The binder covers a β-strand of the target, along with neighbouring strands that carry arginines, an adjoining loop and nearby helices. The target is a histidine kinase/HSP90-like ATPase domain-containing protein from a Thermoleophilaceae bacterium, possibly just one domain of it, and the binder is a nanobody. All structures and outcomes here come from prediction, not experiment.

Target: MPPDARPEARREASPSVALEVPAGAEFEPLVRLVLGGVGARAEMALEDLDDLQLAVERLLAEAASDGRTRLTCDVRPGSVRTRVGPLRADVIATALQGDEPPPEELGLRRVLETVVDSFGVEPDADRVDDNVVVVLEKRVRDA

Starting nanobody: QVQLQESGGGLVQAGGSLRLSCAASGNTKHVLVTGWYRQAPGKEREFVAAIFTDGDSQYADSVKGRFTISRDNAKNTVYLQMNSLKPEDTAVYYCASNLIVYWGQGTQVTVSS

Computed backbone of the complex, before any changes:
């Protein structure tokens, strides 16, 4: 019997929370507010939420592209996966590939390794060659 | 530091198959995603495929349906199965962990017509 009342839908991140705003420091409080709401929904400890916010703030401060900032949060079993972009690919590559800075300097790679459980870089969904998306994985405390 | 070693490249006729491997060593606990880029002579490096530690995968449109990425977490190894190869797949294939942070040295894939 073919499906008649329920077309085959994509199984992906319908429950994702997304924010898209113009680039600029005046929108950082809105980014923090959205992350706060996601953290509350995911029942993140305040320390873990602060860590996630620091990671996102550093990425935006160092590598945000001109134009628009997109933040996507997916609350998953046991974690929150956050995508931040578009970010300038050359800046991200330099910051993450380079030699480890002196211990007194917290370069982007060290910040990410310290405040999130894992991270990665994806191609930009809009396929702009000079941009990437950074994906952050932060665990939520065991329940 | 993460070190990546590719293997499995070579010469193959159009329509054939190859399997690339990328073995990772070093401190891999922060790595969320590993994948492949490729660069043909005279072209910019382009994304091919990526896989997350939980098995989620992504593909460039040009390879979707022909290439399959997989991983063995116990071996810290990511595989790229390349089927139905075309001459335009000829390139140096680079394994990348966290996609642009750690790179292997590349393995040549040549698809003859």
């Amino acid at each position: 019997m073919p499906p008649d009342a329920r077309p085959e839908a994509r199984r992906e991140a319908s429950p994702s929370v997304a924010l898209e705003v113009p680039a600029g420091a005046e929108f950082e409080p809105l980014v923090r507010l959205v992350l706060g709401g996601v953290g509350a929904r995911a029942e993140m400890a305040l320390e873990d939420l602060d860590d996630l916010q620091l990671a996102v703030e550093r990425l935006l401060a160092e590598a945000a592209s001109d134009g628009r900032t997109r933040l996507t949060c997916d609350v998953r079993p046991g974690s929150v996966r956050t995508r931040v972009g578009p970010l300038r690919a050359d800046v991200i590559a330099t910051a993450l590939q380079g030699d480890e800075p002196p211990p007194e300097e917290l370069g982007l790679r060290r910040v990410l390794e310290t405040v999130v459980d894992s991270f990665g870089v994806e191609p930009d969904a809009d396929r702009v060659d000079d941009n990437v998306v950074v994906v952050l994985e932060k665990r939520v405390r065991d329940a | 530091q993460v070190q990546l070693q590719e293997s499995g490249g070579g010469l193959v006729q159009a329509g054939g198959s190859l399997r690339l491997s990328c073995a990772a060593s070093g401190n891999t606990k922060h790595v969320l995603v590993t994948g492949w880029y490729r660069q043909a002579p005279g072209k910019e490096r382009e994304f091919v495929a990526a896989i997350f530690t939980d098995g989620d995968s992504q593909y460039a449109d040009s390879v979707k349906g022909r290439f399959t990425i997989s991983r063995d977490n116990a071996k810290n190894t990511v595989y790229l199965q390349m089927n139905s190869l075309k001459p335009e797949d000829t390139a140096v294939y680079y394994c990348a962990s966290n996609l642009i942070v750690y790179w292997g040295q590349g393995t040549q894939v040549t698809v003859s017509s």

Numbering is sequential along each chain and follows no antibody scheme. Every substitution is in the binder, and each candidate is built on the running best, initially the starting design.

## Candidate 1: Val31Ile and Ile100Leu

With Val31Ile and Ile100Leu, predicted binding suffers. In CDR1, Val31 only grazes the target's Ser118 and Phe119. In CDR3, Ile100 rests against target Ile92, Ala93 and Val121, and its backbone hydrogen-bonds to Gln97. The variant has no reliable pose, and the contacts do not explain why such conservative changes cost binding.

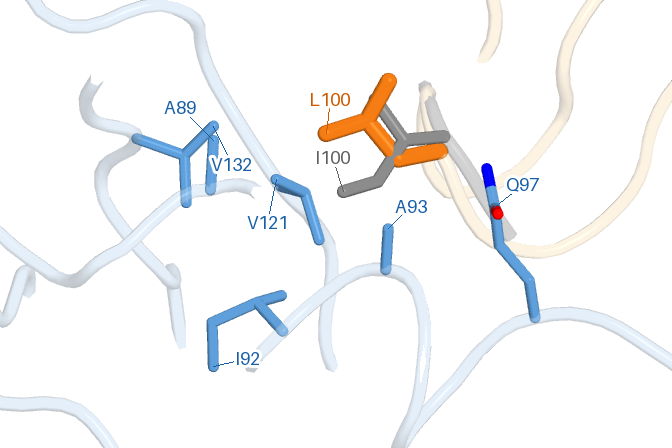
Ile100Leu near Ile92, Ala93, Gln97 and Val121, with the old side chain gray, the new one orange and target residues blue. Throughout, dashed lines are the polar contacts of just the one model drawn; the text counts only contacts that most of the models share.

## Candidate 2: Phe52Tyr and Asp56Asn

Bearing Phe52Tyr and Asp56Asn in CDR2, the binder is predicted to bind with about the same strength. Phe52 lies against target Arg81, Glu122 and Val135. Tyr52 keeps only Glu122 and hydrogen-bonds to it, while the binder's Gln58 stops doing so. Neutral Asn56 gives up the salt bridges to target Arg76 and Arg81, so this charge seems dispensable, at least alongside Tyr52.

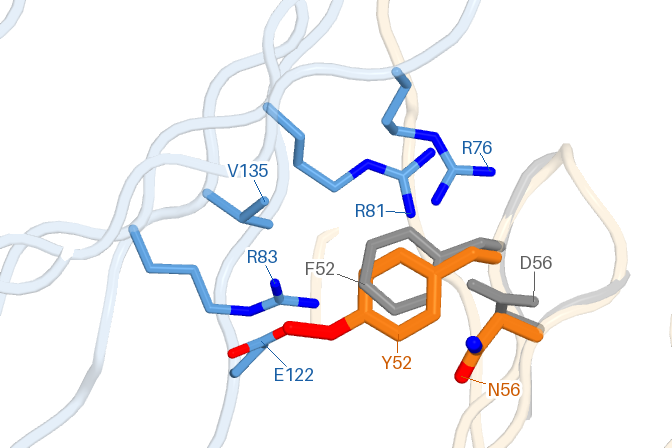
Phe52Tyr and Asp56Asn with target Arg76, Arg81, Glu122 and Val135.

## Candidate 3: Phe52His and Ile100Tyr

Here Phe52His and Ile100Tyr are examined. Modelled binding is essentially unaffected. His52 trades phenylalanine's packing for a hydrogen bond to target Glu122, which binder Gln58 again releases. Tyr100 exchanges target Ile92 for Val132, and binder Leu32 loses touch with Glu137. Gains and losses may roughly cancel.

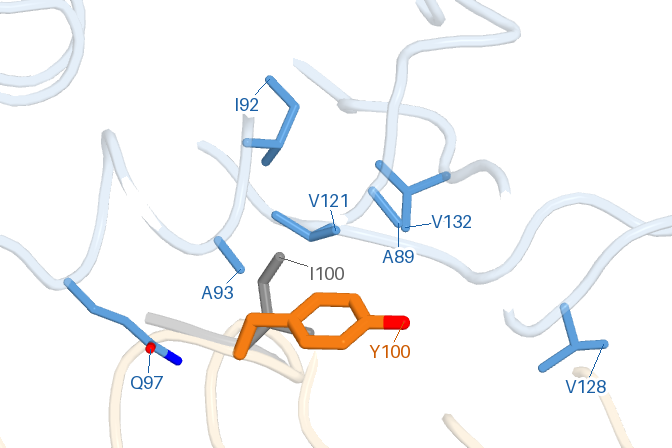
Ile100Tyr among target Ile92, Ala93, Val121 and Val132.

## Candidate 4: Leu32Pro and Asp56Gln

The Leu32Pro, Asp56Gln variant is expected to bind far less tightly than the running best, and has no dependable pose. Leu32 in CDR1 nestles against target Ser118, Phe119, Val135 and Glu137, and forms a backbone hydrogen bond with Phe119. Proline lacks an amide hydrogen and suits strand pairing poorly. That makes it a plausible culprit, although Gln56 also removes a charge facing the arginines.

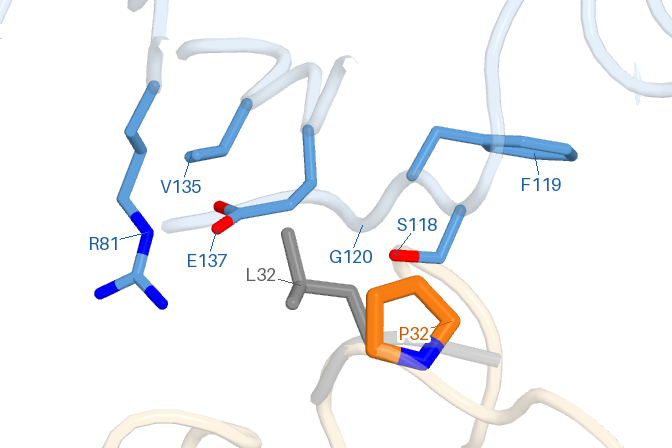
Leu32Pro, laid onto the earlier pose, by target Ser118, Phe119, Val135 and Glu137.

## Candidate 5: Asp54Glu and Asp56Trp

With Asp54Glu and Asp56Trp, computed binding suffers badly. Both CDR2 aspartates form salt bridges with target Arg76 and Arg81. Glutamate keeps the charge but lengthens the side chain, while tryptophan replaces charge with bulk. No trustworthy pose emerges, and either change could disturb the fit against the arginines.

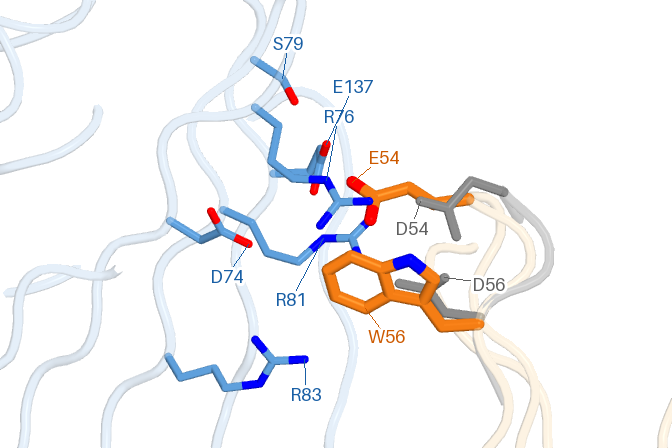
Asp54Glu and Asp56Trp, laid onto the earlier pose, near target Arg76, Arg81 and Arg83.

## Candidate 6: Leu32Ser and Asp54Asn

Carrying Leu32Ser and Asp54Asn, the binder is predicted to bind much less strongly, with no settled pose. Serine is too small and polar to reproduce leucine's packing over target Phe119 and Val135. Asparagine has aspartate's shape but cannot form its salt bridges. Either loss may account for the drop.

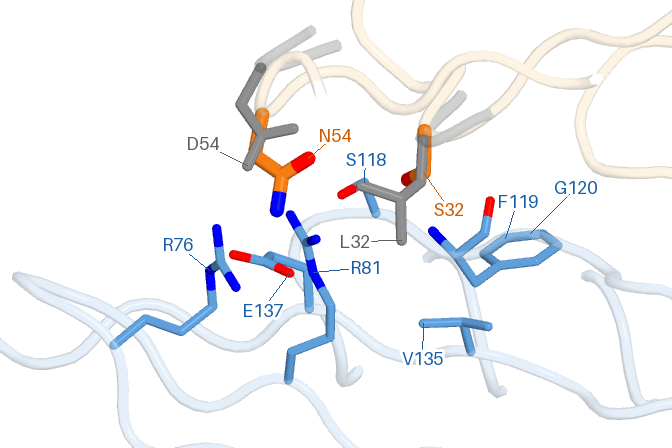
Leu32Ser and Asp54Asn, laid onto the earlier pose, with target Arg76, Arg81, Phe119 and Val135.

## Candidate 7: Asp54Gly and Gln58Glu

Next come Asp54Gly and Gln58Glu. Predicted binding is diminished, and the pose is uncertain. Glycine removes the carboxylate that meets target Arg76 and Arg81. In CDR2, Gln58 hydrogen-bonds to target Glu122, so a glutamate there could bring like charges together.

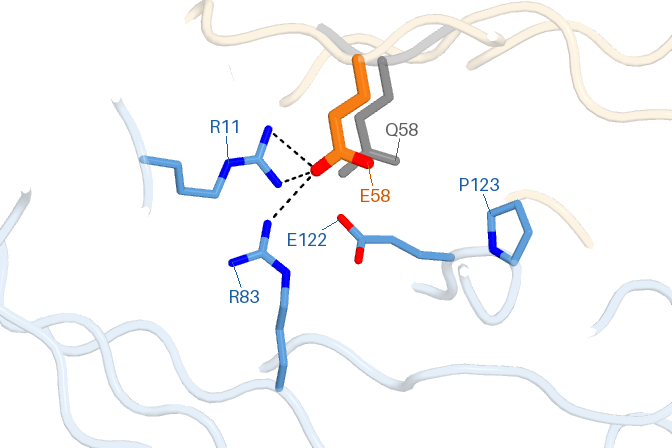
Gln58Glu near target Arg83, Glu122 and Pro123.

## Candidate 8: Asn98Gly and Tyr102Ser

The Asn98Gly, Tyr102Ser variant is expected to bind less tightly than the running best. In CDR3, Asn98 hydrogen-bonds to the backbone of target Phe119 and sits against Gly120, whereas Tyr102 just brushes Arg109 and Glu113. The variant cannot be placed reliably. Losing the asparagine side chain seems the likelier cause, though neither substitution is tested alone.

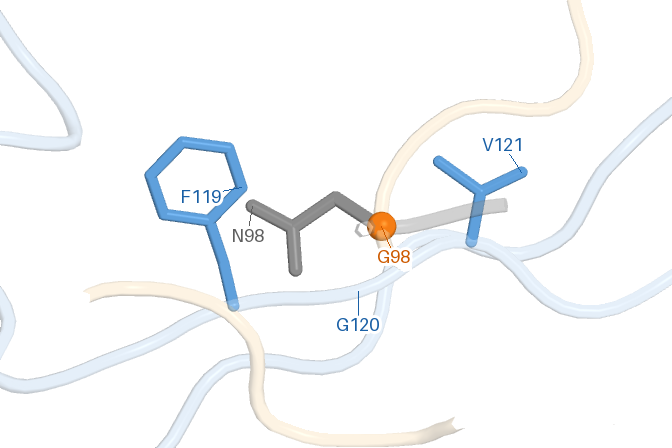
Asn98Gly beside target Phe119, Gly120 and Val121.

## Candidate 9: Asp56Glu and Ile100Tyr

With Asp56Glu and Ile100Tyr, modelled binding stays about level. Glu56 keeps the salt bridge to target Arg81 and swaps Arg76 for Arg83, suggesting that the arginine cluster accommodates a longer acid here. Tyr100 leaves target Ile92 and Ala93 for Val132, retaining Val121 and Gln97. Binder Asn98 gains a backbone hydrogen bond with Val121.

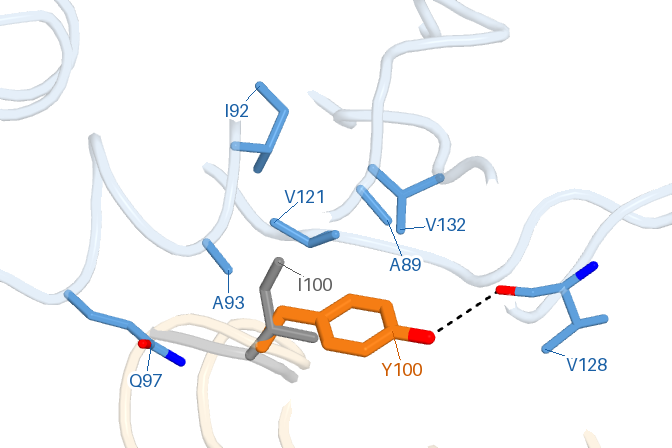
Ile100Tyr with target Ile92, Ala93, Gln97, Val121 and Val132.

## Candidate 10: Leu32Tyr and Asp54Val

Bearing Leu32Tyr and Asp54Val, the binder is predicted to bind far less strongly and finds no convincing pose. Tyrosine may fit poorly where leucine meets target Ser118 and Phe119, and valine offers Arg76 and Arg81 no countercharge. The two effects cannot be separated.

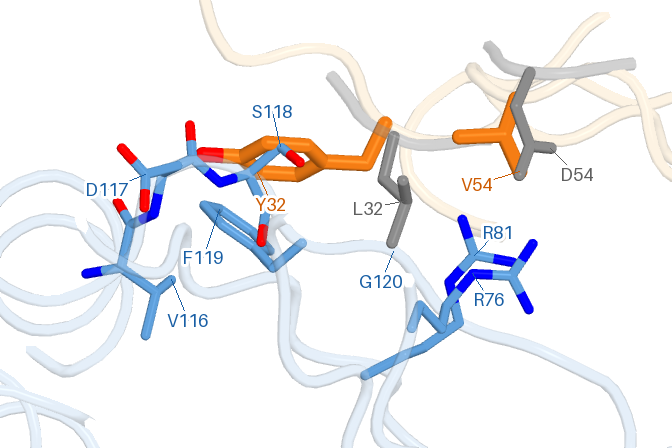
Leu32Tyr and Asp54Val, laid onto the earlier pose, near target Arg76, Arg81, Ser118 and Phe119.

## Candidate 11: Leu32Phe and Asp56Phe

Here Leu32Phe and Asp56Phe are examined. Computed binding is sharply diminished, and the pose is unresolved. Phe32 preserves hydrophobicity, so leucine's particular shape may matter against target Phe119 and Val135. However, Phe56 also replaces an acid facing the arginines with a bulky ring.

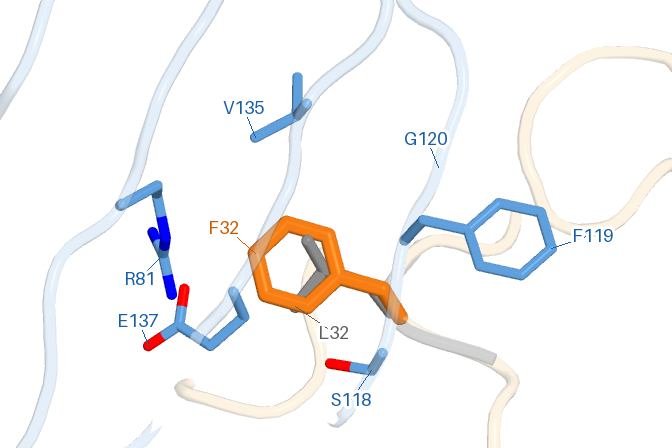
Leu32Phe, laid onto the earlier pose, by target Phe119, Val135 and Glu137.

## Candidate 12: Phe52Tyr and Ile100Leu

The Phe52Tyr, Ile100Leu variant is expected to bind more tightly, and becomes the running best. Tyr52 exchanges phenylalanine's packing for the hydrogen bond to target Glu122 previously made by binder Gln58. Leu100 retains target Val121 and Gln97 but leaves Ile92 and Ala93, and binder Asn98 gains a backbone hydrogen bond with Val121. That bond may help, though it also appears in candidate 9 without a gain. Each substitution has appeared earlier without benefit, so its value seems to depend on its partner.

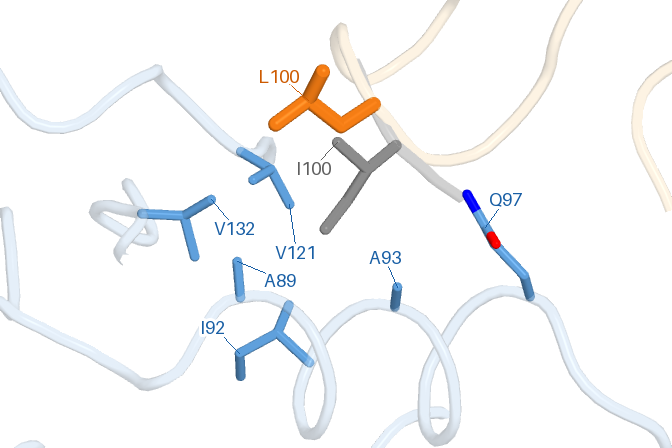
Ile100Leu with target Ile92, Ala93, Gln97 and Val121.

## Candidate 13: Val33Ile and Asp56Glu

With Val33Ile and Asp56Glu, predicted binding improves, and both are carried forward. Ile33 in CDR1 sits on target Gly120 as valine does, and Glu56 preserves the salt bridges to Arg76 and Arg81. The partners are unchanged, so the contacts leave the gain unexplained.

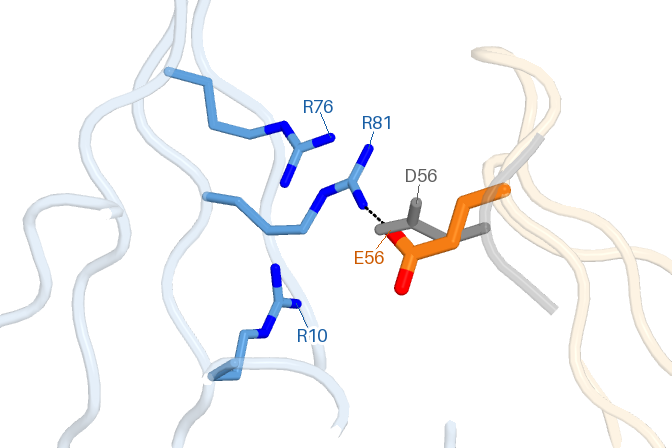
Asp56Glu near target Arg76 and Arg81.

## Candidate 14: Thr34Ser and Leu99Met

Carrying Thr34Ser and Leu99Met, the binder is predicted to bind more strongly, and this becomes the running best. Position 34 in CDR1 makes no lasting target contact before or after. In CDR3, Leu99 only skims target Val121, whereas the long, flexible Met99 settles against it. Binder Ile33 also gains target Pro123 and Val135. Fuller hydrophobic packing is a plausible reason, with the credit undivided between the substitutions.

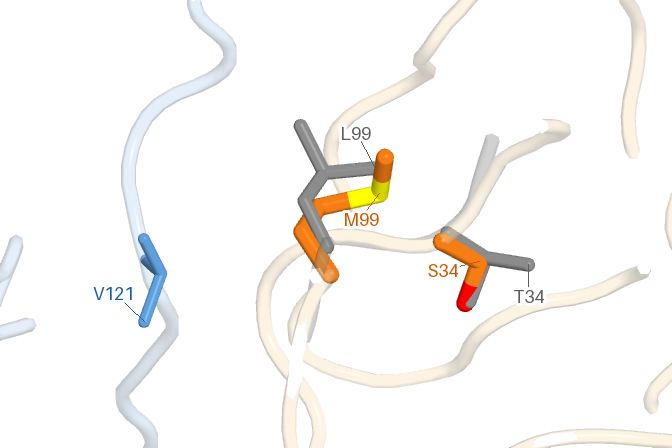
Leu99Met and Thr34Ser, shown with target Val121.

## Candidate 15: Val101Leu and Tyr102Phe

Consider Val101Leu and Tyr102Phe in CDR3. Modelled binding is diminished. Val101 touches target Leu96, while Leu101 also reaches Gln97 and Val121. Phe102 lies on Gln97 instead of grazing Arg109 and Glu113. The pose shifts, however: binder Ile33 moves from Pro123 to Glu122, Leu100 picks up Pro123, and framework Phe47 loses Pro123 and Asp124. The new contacts apparently fail to repay the disturbance along this target loop.

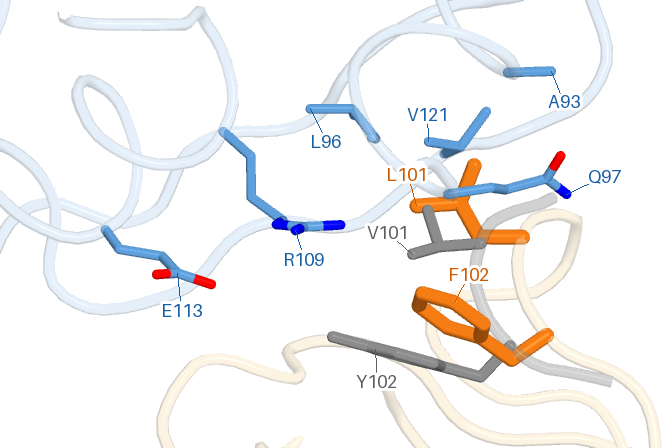
Val101Leu and Tyr102Phe with target Leu96, Gln97, Arg109, Glu113 and Val121.

## Candidate 16: Asp54Trp and Asn98Tyr

The Asp54Trp, Asn98Tyr variant is expected to bind far less tightly than the running best, and lacks a credible pose. Tryptophan cannot form the salt bridges to target Arg76 and Arg81. Tyrosine probably cannot copy the compact asparagine's hydrogen bonding along target Phe119 to Val121.

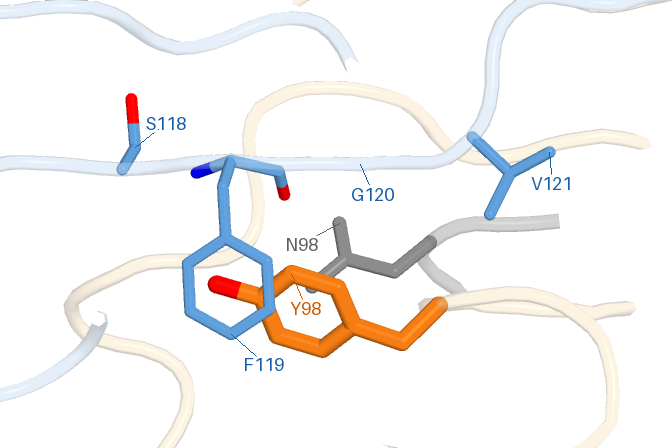
Asn98Tyr, laid onto the earlier pose, beside target Phe119, Gly120 and Val121.

## The overall best and what the target favors

Candidate 14 is the overall best, combining Val33Ile, Thr34Ser, Phe52Tyr, Asp56Glu, Leu99Met and Ile100Leu. It is predicted to bind far better than the starting design, with a confidently modelled interface.

Final nanobody: QVQLQESGGGLVQAGGSLRLSCAASGNTKHVLISGWYRQAPGKEREFVAAIYTDGESQYADSVKGRFTISRDNAKNTVYLQMNSLKPEDTAVYYCASNMLVYWGQGTQVTVSS

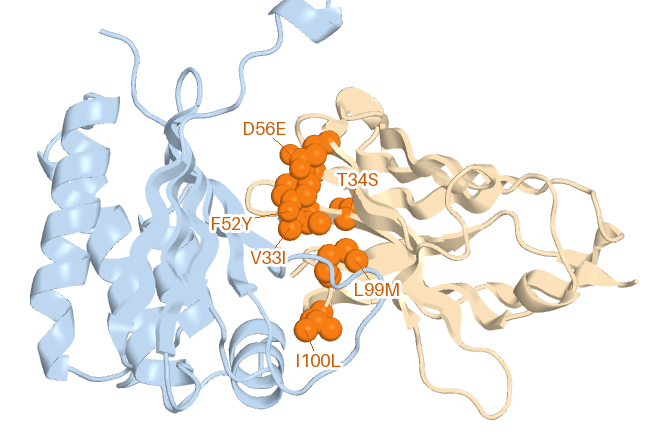
The final complex, with the target pale blue, the binder pale orange and side chains that differ from the start as orange spheres.

The predictions favor a binder that hydrogen-bonds to the backbone of the target's Asp117 to Val121 strand through His30, Leu32 and Asn98. Around these bonds they favor hydrophobic side chains: Ile33 on target Gly120, Pro123 and Val135, Met99 and Leu100 on Val121, Val101 on Leu96, and Phe47 on the Pro123 loop.

Facing target Arg76 and Arg81, they favor aspartate at binder position 54, with glutamate at 56, where the requirement seems looser. Position 52 accommodates several aromatic rings, and in the final model Tyr52 rests on Arg81.

The predictions discourage replacing Leu32, Asp54 or Asn98, since every candidate that does so fares worse, although always alongside a second substitution. They also argue against bulky aromatics at position 56, and against CDR3 changes that gain local contacts while pulling Phe47 off the target loop.